# Fitting a nanobody to a mixed surface on CitB

How does a binder cover greasy side chains when charged ones sit right beside them? Burying leucine or phenylalanine is favorable, but stripping water from a glutamate is costly unless a polar partner takes its place. This site on CitB, a transcriptional regulatory protein from Vibrio cholerae, presents both kinds of chemistry across its helices and loops.

Target sequence: MNQRHVDELFNFQAKTDQLDGLPKGIDELTLIKIQEIYHHEPQAAYTAELLGQAIGISKTTARRYLEYCVASGFLEACIQHGRVGRPERLYQKR

Starting nanobody: QVQLQESGGGSVQAGGSLKLSCAASGRTDDIDTWGWFRQAPGQDREFVATINIFGVTRYADSVKGRFTISRDNAKNTGYLQMNSLKPEDTAVYYCAAAEGVAYYGEGDYDYWGQGTQVTVSS

In silico complex, binder last:
């Protein structure tokens, strides 16, 4: 995560009335952290568990953010054939 | 790698409206953020509005409530609807695009259009 962008976001939010339309439980700062991961590694593919580990949030919270990223058009999801009897979604840029 | 072209500029009387468009070509899948800036004669280029991939918008105080930024990802196009125009809005308007996070700093944006003139007469 670029620290200058994080600092700019905090300053911008403090000085502006934020009417972002984001759902409850979806915070723009966390979305930006996810965006920065894929900006630095455009070929990256993550499960909710791995993304959660990378940015320090629970798997459940990470899945919520990643599904929002899919709905917004930032990411796409496909099925990963992983452990027996438990297919997982893999999140990547389009 | 991305080329931007503005359109929709022109002359209008105070109180009027204009809608600017910015068409992107090239590797447009990489555009996360659209921005609009403007430059009046003898002035530094200034931030007008930005919209990120998640749909979050931010505006300069001078245009808040009058201008609306939007985007159409299927058409690879950004827009700036300008209502209640004032003579002070007279400037060359530039669209900008970024492959990542961008806010009000010109340096955040990777690609720039050539500019389109907007003139508001009293």
């Amino acid at each position: 995560m670029n620290q200058r962008h994080v600092d700019e976001l905090f300053n911008f939010q403090a000085k502006t009335d934020q009417l972002d339309g984001l759902p409850k439980g979806i915070d723009e700062l966390t979305l930006i952290k996810i965006q920065e991961i894929y900006h630095h590694e455009p070929q990256a593919a993550y499960t909710a568990e791995l993304l959660g580990q990378a940015i320090g949030i629970s798997k459940t919270t990470a899945r919520r953010y990643l599904e929002y990223c899919v709905a917004s058009g930032f990411l796409e999801a496909c099925i990963q054939h992983g452990r027996v009897g438990r297919p997982e979604r893999l999140y990547q840029k389009r | 790698q991305v080329q931007l072209q503005e359109s929709g500029g022109g002359s209008v009387q105070a109180g009027g409206s204009l809608k600017l468009s910015c068409a992107a070509s090239g590797r447009t899948d990489d555009i996360d953020t659209w921005g609009w800036f403007r430059q009046a004669p003898g002035q530094d280029r200034e931030f007008v509005a930005t919209i990120n991939i998640f749909g979050v918008t931010r505006y300069a105080d001078s245009v808040k409530g009058r201008f609306t930024i939007s985007r159409d990802n299927a058409k690879n196009t950004g827009y700036l609807q300008m209502n209640s125009l004032k003579p002070e809005d007279t400037a060359v308007y530039y669209c900008a695009a970024a492959e990542g996070v961008a806010y009000y700093g010109e340096g955040d944006y990777d690609y720039w259009g050539q500019g389109t003139q907007v003139t508001v007469s009293s």

All structures and outcomes here are computed by a model, not measured in experiments. Numbering runs sequentially along each chain rather than following an antibody scheme. Each round makes swaps in the nanobody and compares the result with the parent sequence, the best design up to that point.

## The CDR loops along the target's helices

Round 1. What does G to D at position 100 do? This CDR3 glycine only grazes the target's Q35 and H39.

Prediction: The variant is far less likely to bind, and the model cannot place it with confidence. The loop may need glycine's flexibility, or the new acid may sit too near the target's E36.

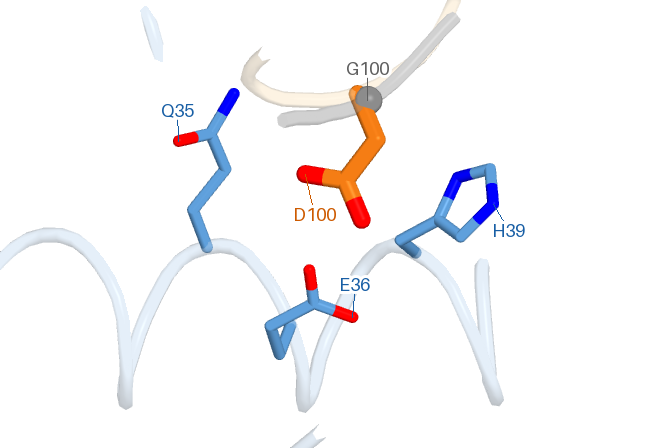
G to D at position 100, overlaid on the parent's pose near target Q35, E36 and H39, with the old side chain gray, the new one orange and target residues blue. Each close-up shows one of several predicted models, with close polar atoms joined by dashes; the discussion ignores those that don't recur across predictions.

Round 2. How do V to T at position 56 and V to P at position 101 fare together? In CDR2, V56 rests against target L22 and E28, while V101 in CDR3 meets target H5, I32, Q35 and E36.

Prediction: By the model, binding is less likely, and no reliable pose emerges. Threonine adds polarity and proline constrains the backbone, so either could be responsible.

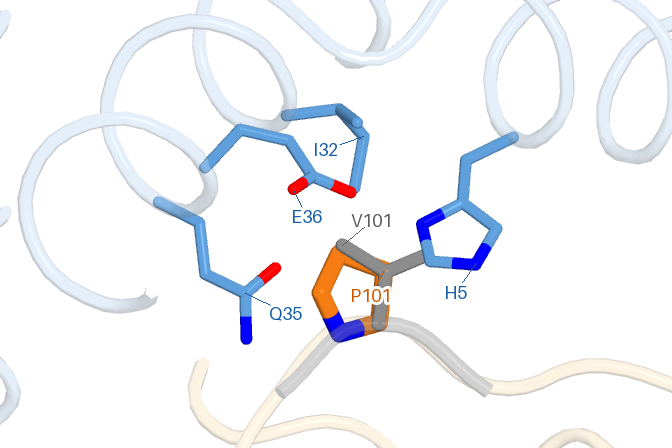
V to P at position 101, with target H5, I32, Q35 and E36.

Round 3. What about I to L at position 53? This CDR2 isoleucine leans on the target's F74.

Prediction: The model rates this variant less likely to bind and leaves its placement uncertain. The two residues are isomers, which suggests that branching matters here as well as greasiness.

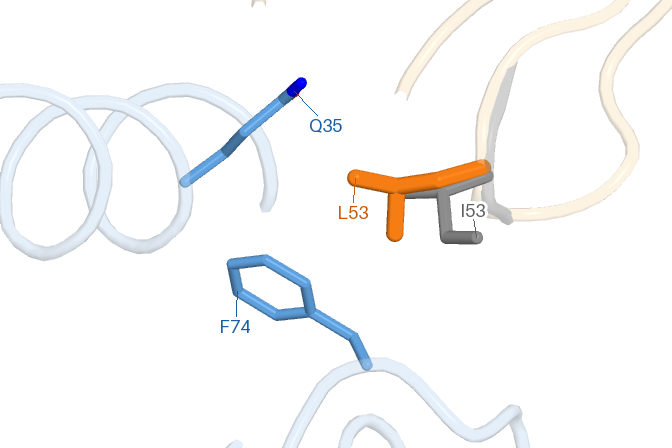
I to L at position 53, with target Q35 and F74.

Round 4. What follows from T to M at position 33, a CDR1 residue with no consistent target contact?

Prediction: Binding becomes less likely, with no dependable pose from the model. Contacts do not explain this, though threonine may help shape the loop.

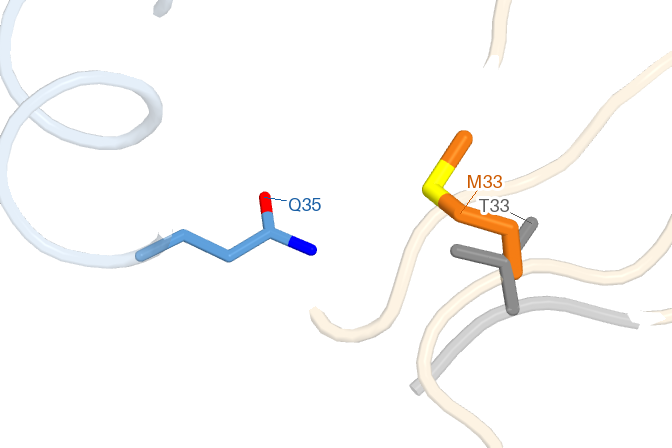
T to M at position 33, with target Q35.

Round 5. What happens with R to L at position 58 plus Y to W at position 103? R58 in CDR2 forms a salt bridge with target E28 and touches F12. Y103 in CDR3 lies against target H5, E8 and L9.

Prediction: The pair is far less likely to bind, and the model finds no convincing arrangement. Leucine cannot form the salt bridge and tryptophan needs more room, but their effects cannot be separated.

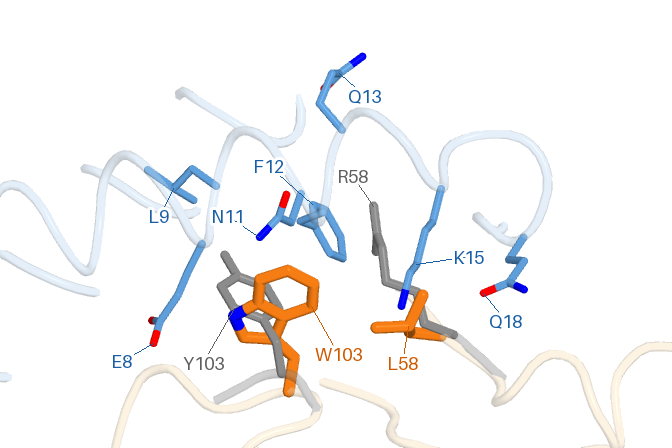
Y to W at position 103 and R to L at position 58, with target residues including E8, L9 and F12.

## Around the target's Q35, E36 and H39

Round 6. How does E to D at position 99 play out? The CDR3 glutamate has a backbone hydrogen bond with target H39.

Prediction: This design is more likely to bind, by the model, and becomes the parent sequence. D99 only brushes H39, so the contacts offer no clear reason. The shorter side chain might suit the loop's shape.

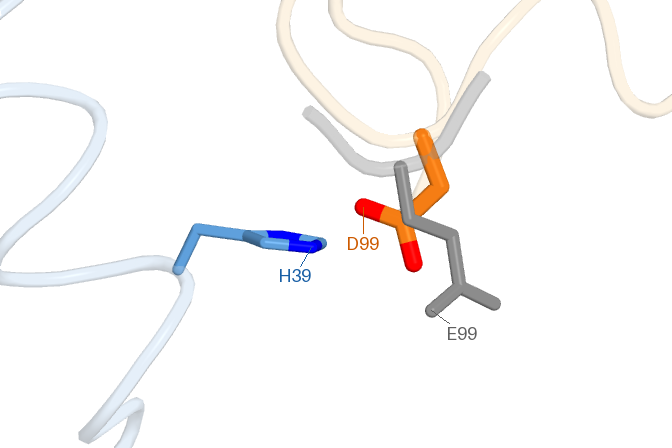
E to D at position 99, with target H39.

Round 7. What comes of D to E at position 32 with V to R at position 101? D32 in CDR1 hydrogen-bonds to target Q35, and V101 now touches target I32 and E36.

Prediction: The model finds the pair far more likely to bind, and both swaps join the parent sequence. E32 hydrogen-bonds to target Q35 and H39, rests against H39 and F74, and forms a salt bridge with K93. R101 lies along target I32, Q35 and E36, with a salt bridge to E36. Elsewhere, the binder's I53 picks up target G73, while its F54 loses target C69.

Both longer side chains reach an opposite charge while their carbon stems cover the surface. That plausibly explains the gain, though neither swap can take the credit alone.

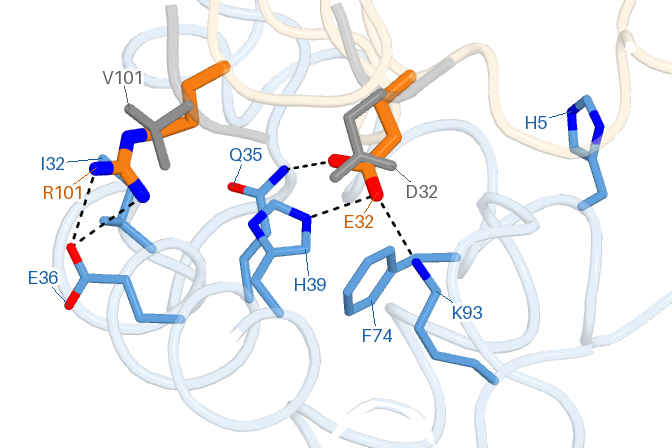
V to R at position 101 and D to E at position 32, with target residues including I32, Q35, E36, H39, F74 and K93.

Round 8. What about E to D at position 32 with R to F at position 101? The outgoing residues form the salt bridges to target K93 and E36, respectively.

Prediction: Binding is far less likely, and the model settles on no trustworthy pose. Aspartate may fall short of K93, and phenylalanine offers E36 no charged partner.

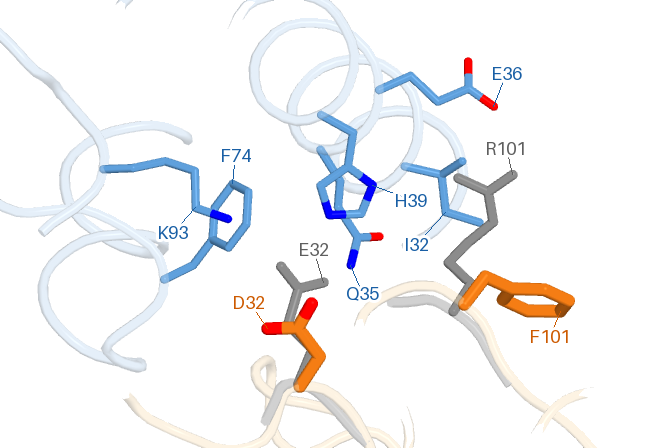
R to F at position 101 and E to D at position 32, overlaid on the parent's pose near target Q35, E36, H39 and K93.

Round 9. How do V to R at position 56 and R to D at position 101 fare? V56 now sits against target D20, L22 and E28, while R101 pairs with target E36.

Prediction: The model judges this variant far less likely to bind and cannot position it reliably. Aspartate probably repels E36, and arginine at 56 may be too bulky despite the acids nearby.

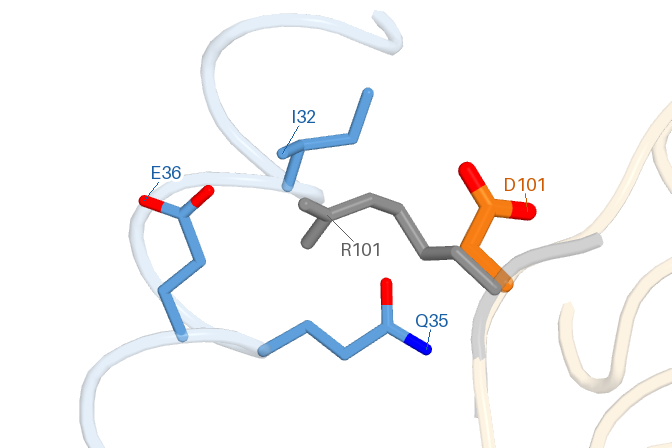
R to D at position 101, overlaid on the parent's pose near target I32, Q35 and E36.

Round 10. What does R to Y at position 101 do on its own? The arginine covers target I32 and Q35 and pairs with E36.

Prediction: With tyrosine, the design is far less likely to bind, by the model. Y101 retains only I32, and the binder's framework N73 loses its hydrogen bond to the backbone of target S72. This single swap suggests that a ring cannot replace arginine's combination of reach and charge.

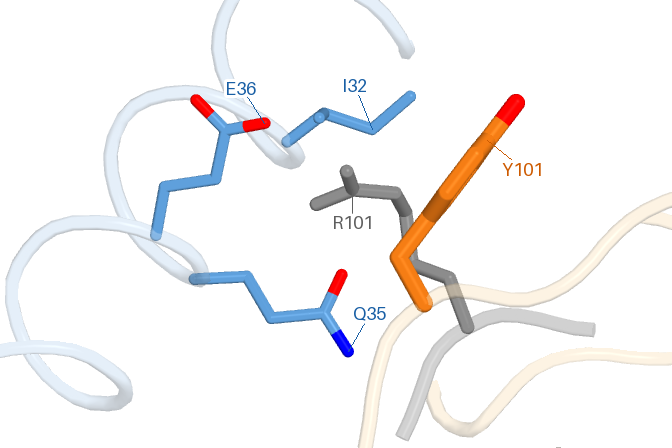
R to Y at position 101, with target I32, Q35 and E36.

## CDR2 and the neighboring loops

Round 11. What happens with G to I at position 55 and R to A at position 58? G55 skims target D20 and G21, and R58 pairs with target E28.

Prediction: The modelled outcome is a design far less likely to bind, with its pose unresolved. Isoleucine could strain the CDR2 turn, alanine gives up the salt bridge, and either might account for the drop.

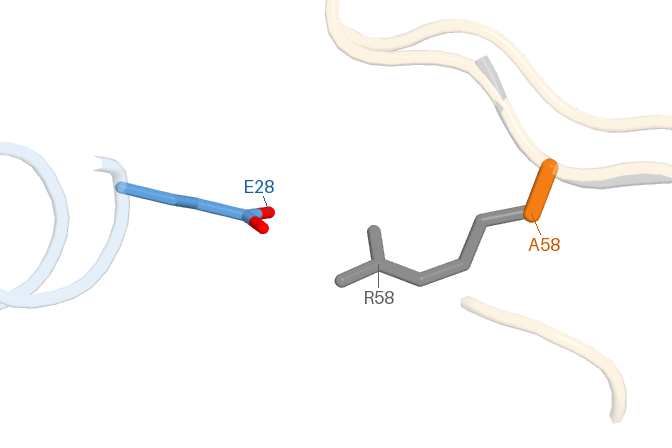
R to A at position 58, overlaid on the parent's pose near target E28.

Round 12. What does D to E at position 99 do in the current parent sequence, where the aspartate makes only glancing contact with target H39?

Prediction: The design is about equally likely to bind, by the model, so D99 stays. Glutamate grazes H39 in much the same way. Aspartate's earlier advantage seems to depend on context, fading once E32 and R101 are present.

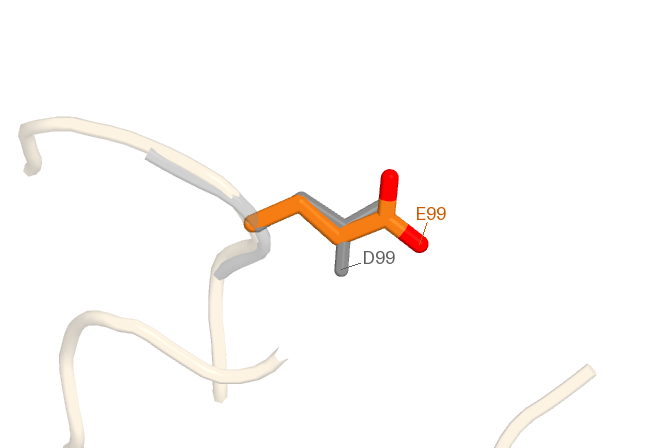
D to E at position 99, with the parent overlaid on the new pose and no target residue near enough to draw.

Round 13. How about E to N at position 32 with V to W at position 56? E32 engages target Q35, H39, F74 and K93, and V56 meets target D20, L22 and E28.

Prediction: This combination comes out far less likely to bind, and the model is unsure where it sits. Asparagine lacks glutamate's charge and length, while tryptophan may overfill valine's space.

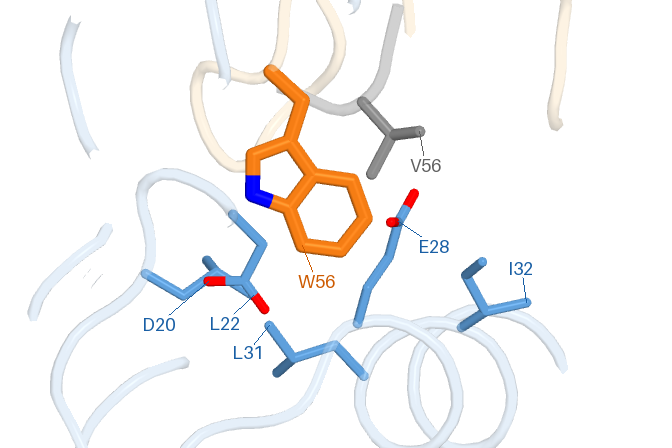
V to W at position 56, with target D20, L22, E28, L31 and I32.

Round 14. What does V to T at position 56 do alone? Valine touches target D20, L22 and E28, and threonine has nearly the same shape.

Prediction: The model makes binding far less likely. T56 keeps D20 but loses L22 and E28, although the binder's F54 regains target C69. Trading a methyl for a hydroxyl probably spoils a nonpolar fit against L22.

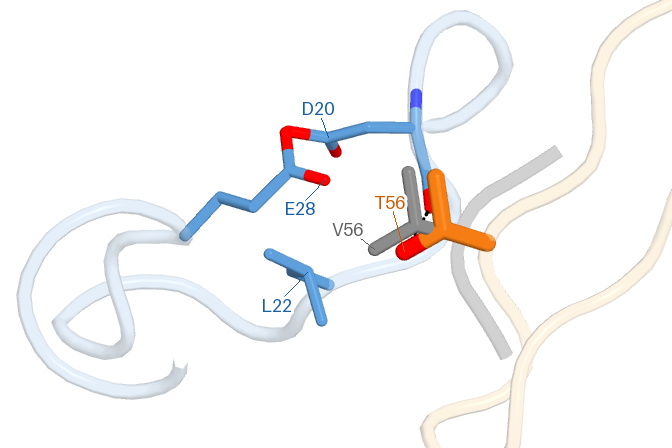
V to T at position 56, with target D20, L22 and E28.

Round 15. What follows from F to K at position 54 and G to K at position 55? F54 nestles among target L31, Q35, Y68 and F74, with a backbone hydrogen bond to Y68. G55 lightly touches target D20 and G21.

Prediction: The variant is far less likely to bind, and the model gives no firm pose. Burying a charge in this largely hydrophobic patch is probably costly, and losing the glycine may also contribute.

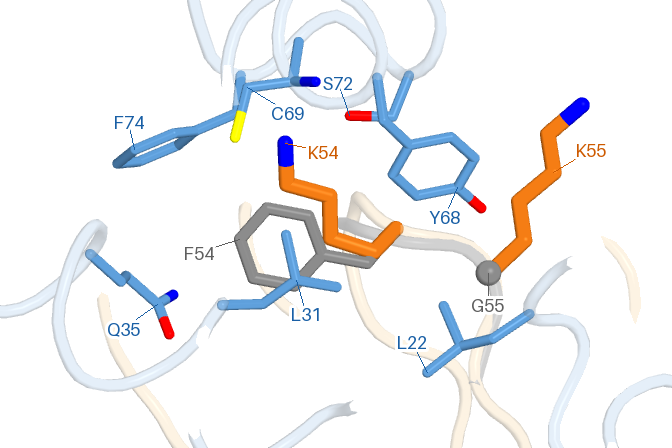
F to K at position 54 and G to K at position 55, overlaid on the parent's pose near target L22, L31, Q35, Y68 and F74.

Round 16. What about R to K at both positions 58 and 101? These arginines form salt bridges with target E28 and E36, respectively.

Prediction: Although the charges are preserved, binding is far less likely, by the model. K58 hardly reaches E28. K101 keeps the E36 salt bridge and the Q35 contact but loses I32. Arginine's longer reach and broad, flat tip appear to matter at one or both positions.

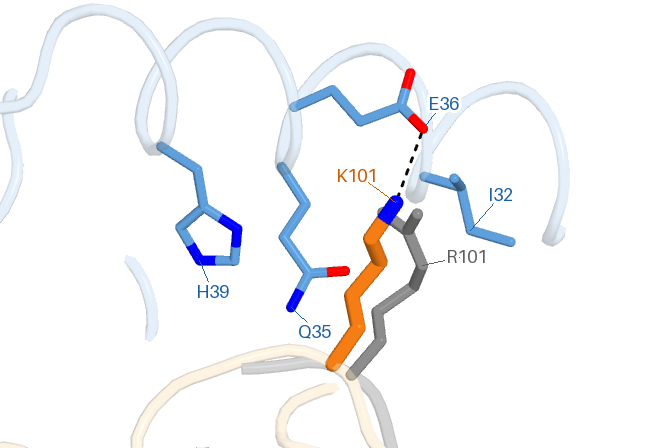
R to K at position 101, with target I32, Q35, E36 and H39.

## The whole interface

The best design comes from round 7 and carries E32, D99 and R101. The model rates it far more likely to bind than the starting nanobody, with moderate confidence in the interface.

Final nanobody: QVQLQESGGGSVQAGGSLKLSCAASGRTDDIETWGWFRQAPGQDREFVATINIFGVTRYADSVKGRFTISRDNAKNTGYLQMNSLKPEDTAVYYCAAADGRAYYGEGDYDYWGQGTQVTVSS

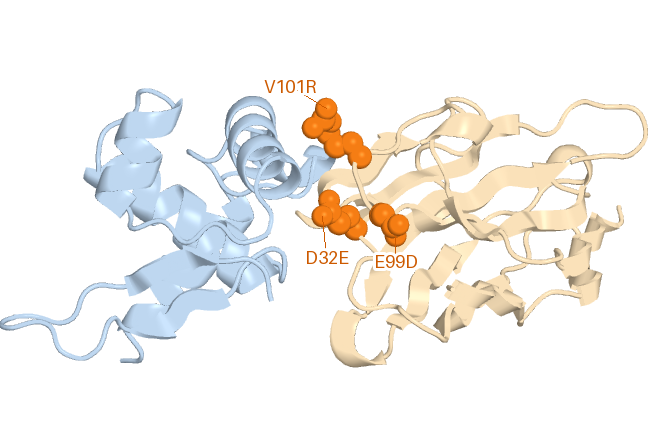
The final complex, with the target pale blue, the binder pale orange and the side chains that differ from the start as orange spheres.

The predictions favor a closely fitted hydrophobic center in CDR2. That means an aromatic F54 among target L31, Y68 and F74, a branched I53 against target G73 and F74, and a small, nonpolar V56 beside target L22. The binder's N52 and N73 add hydrogen bonds to target E28 and S72, respectively, though neither is varied here.

Around that center, they favor long side chains that complement the target's charges: E32 toward K93 and H39, R58 toward E28, and R101 across I32 to E36. The evidence for E32 and R58 comes only from paired swaps. Position 99 accepts either acid in the final context.

The predictions argue against an acid at 100, a ring at 101 and methionine at 33, and more tentatively against lysines at 54 and 55. Even conservative swaps call for care, since leucine at 53, threonine at 56 and lysines replacing both arginines all lower the predicted chance of binding.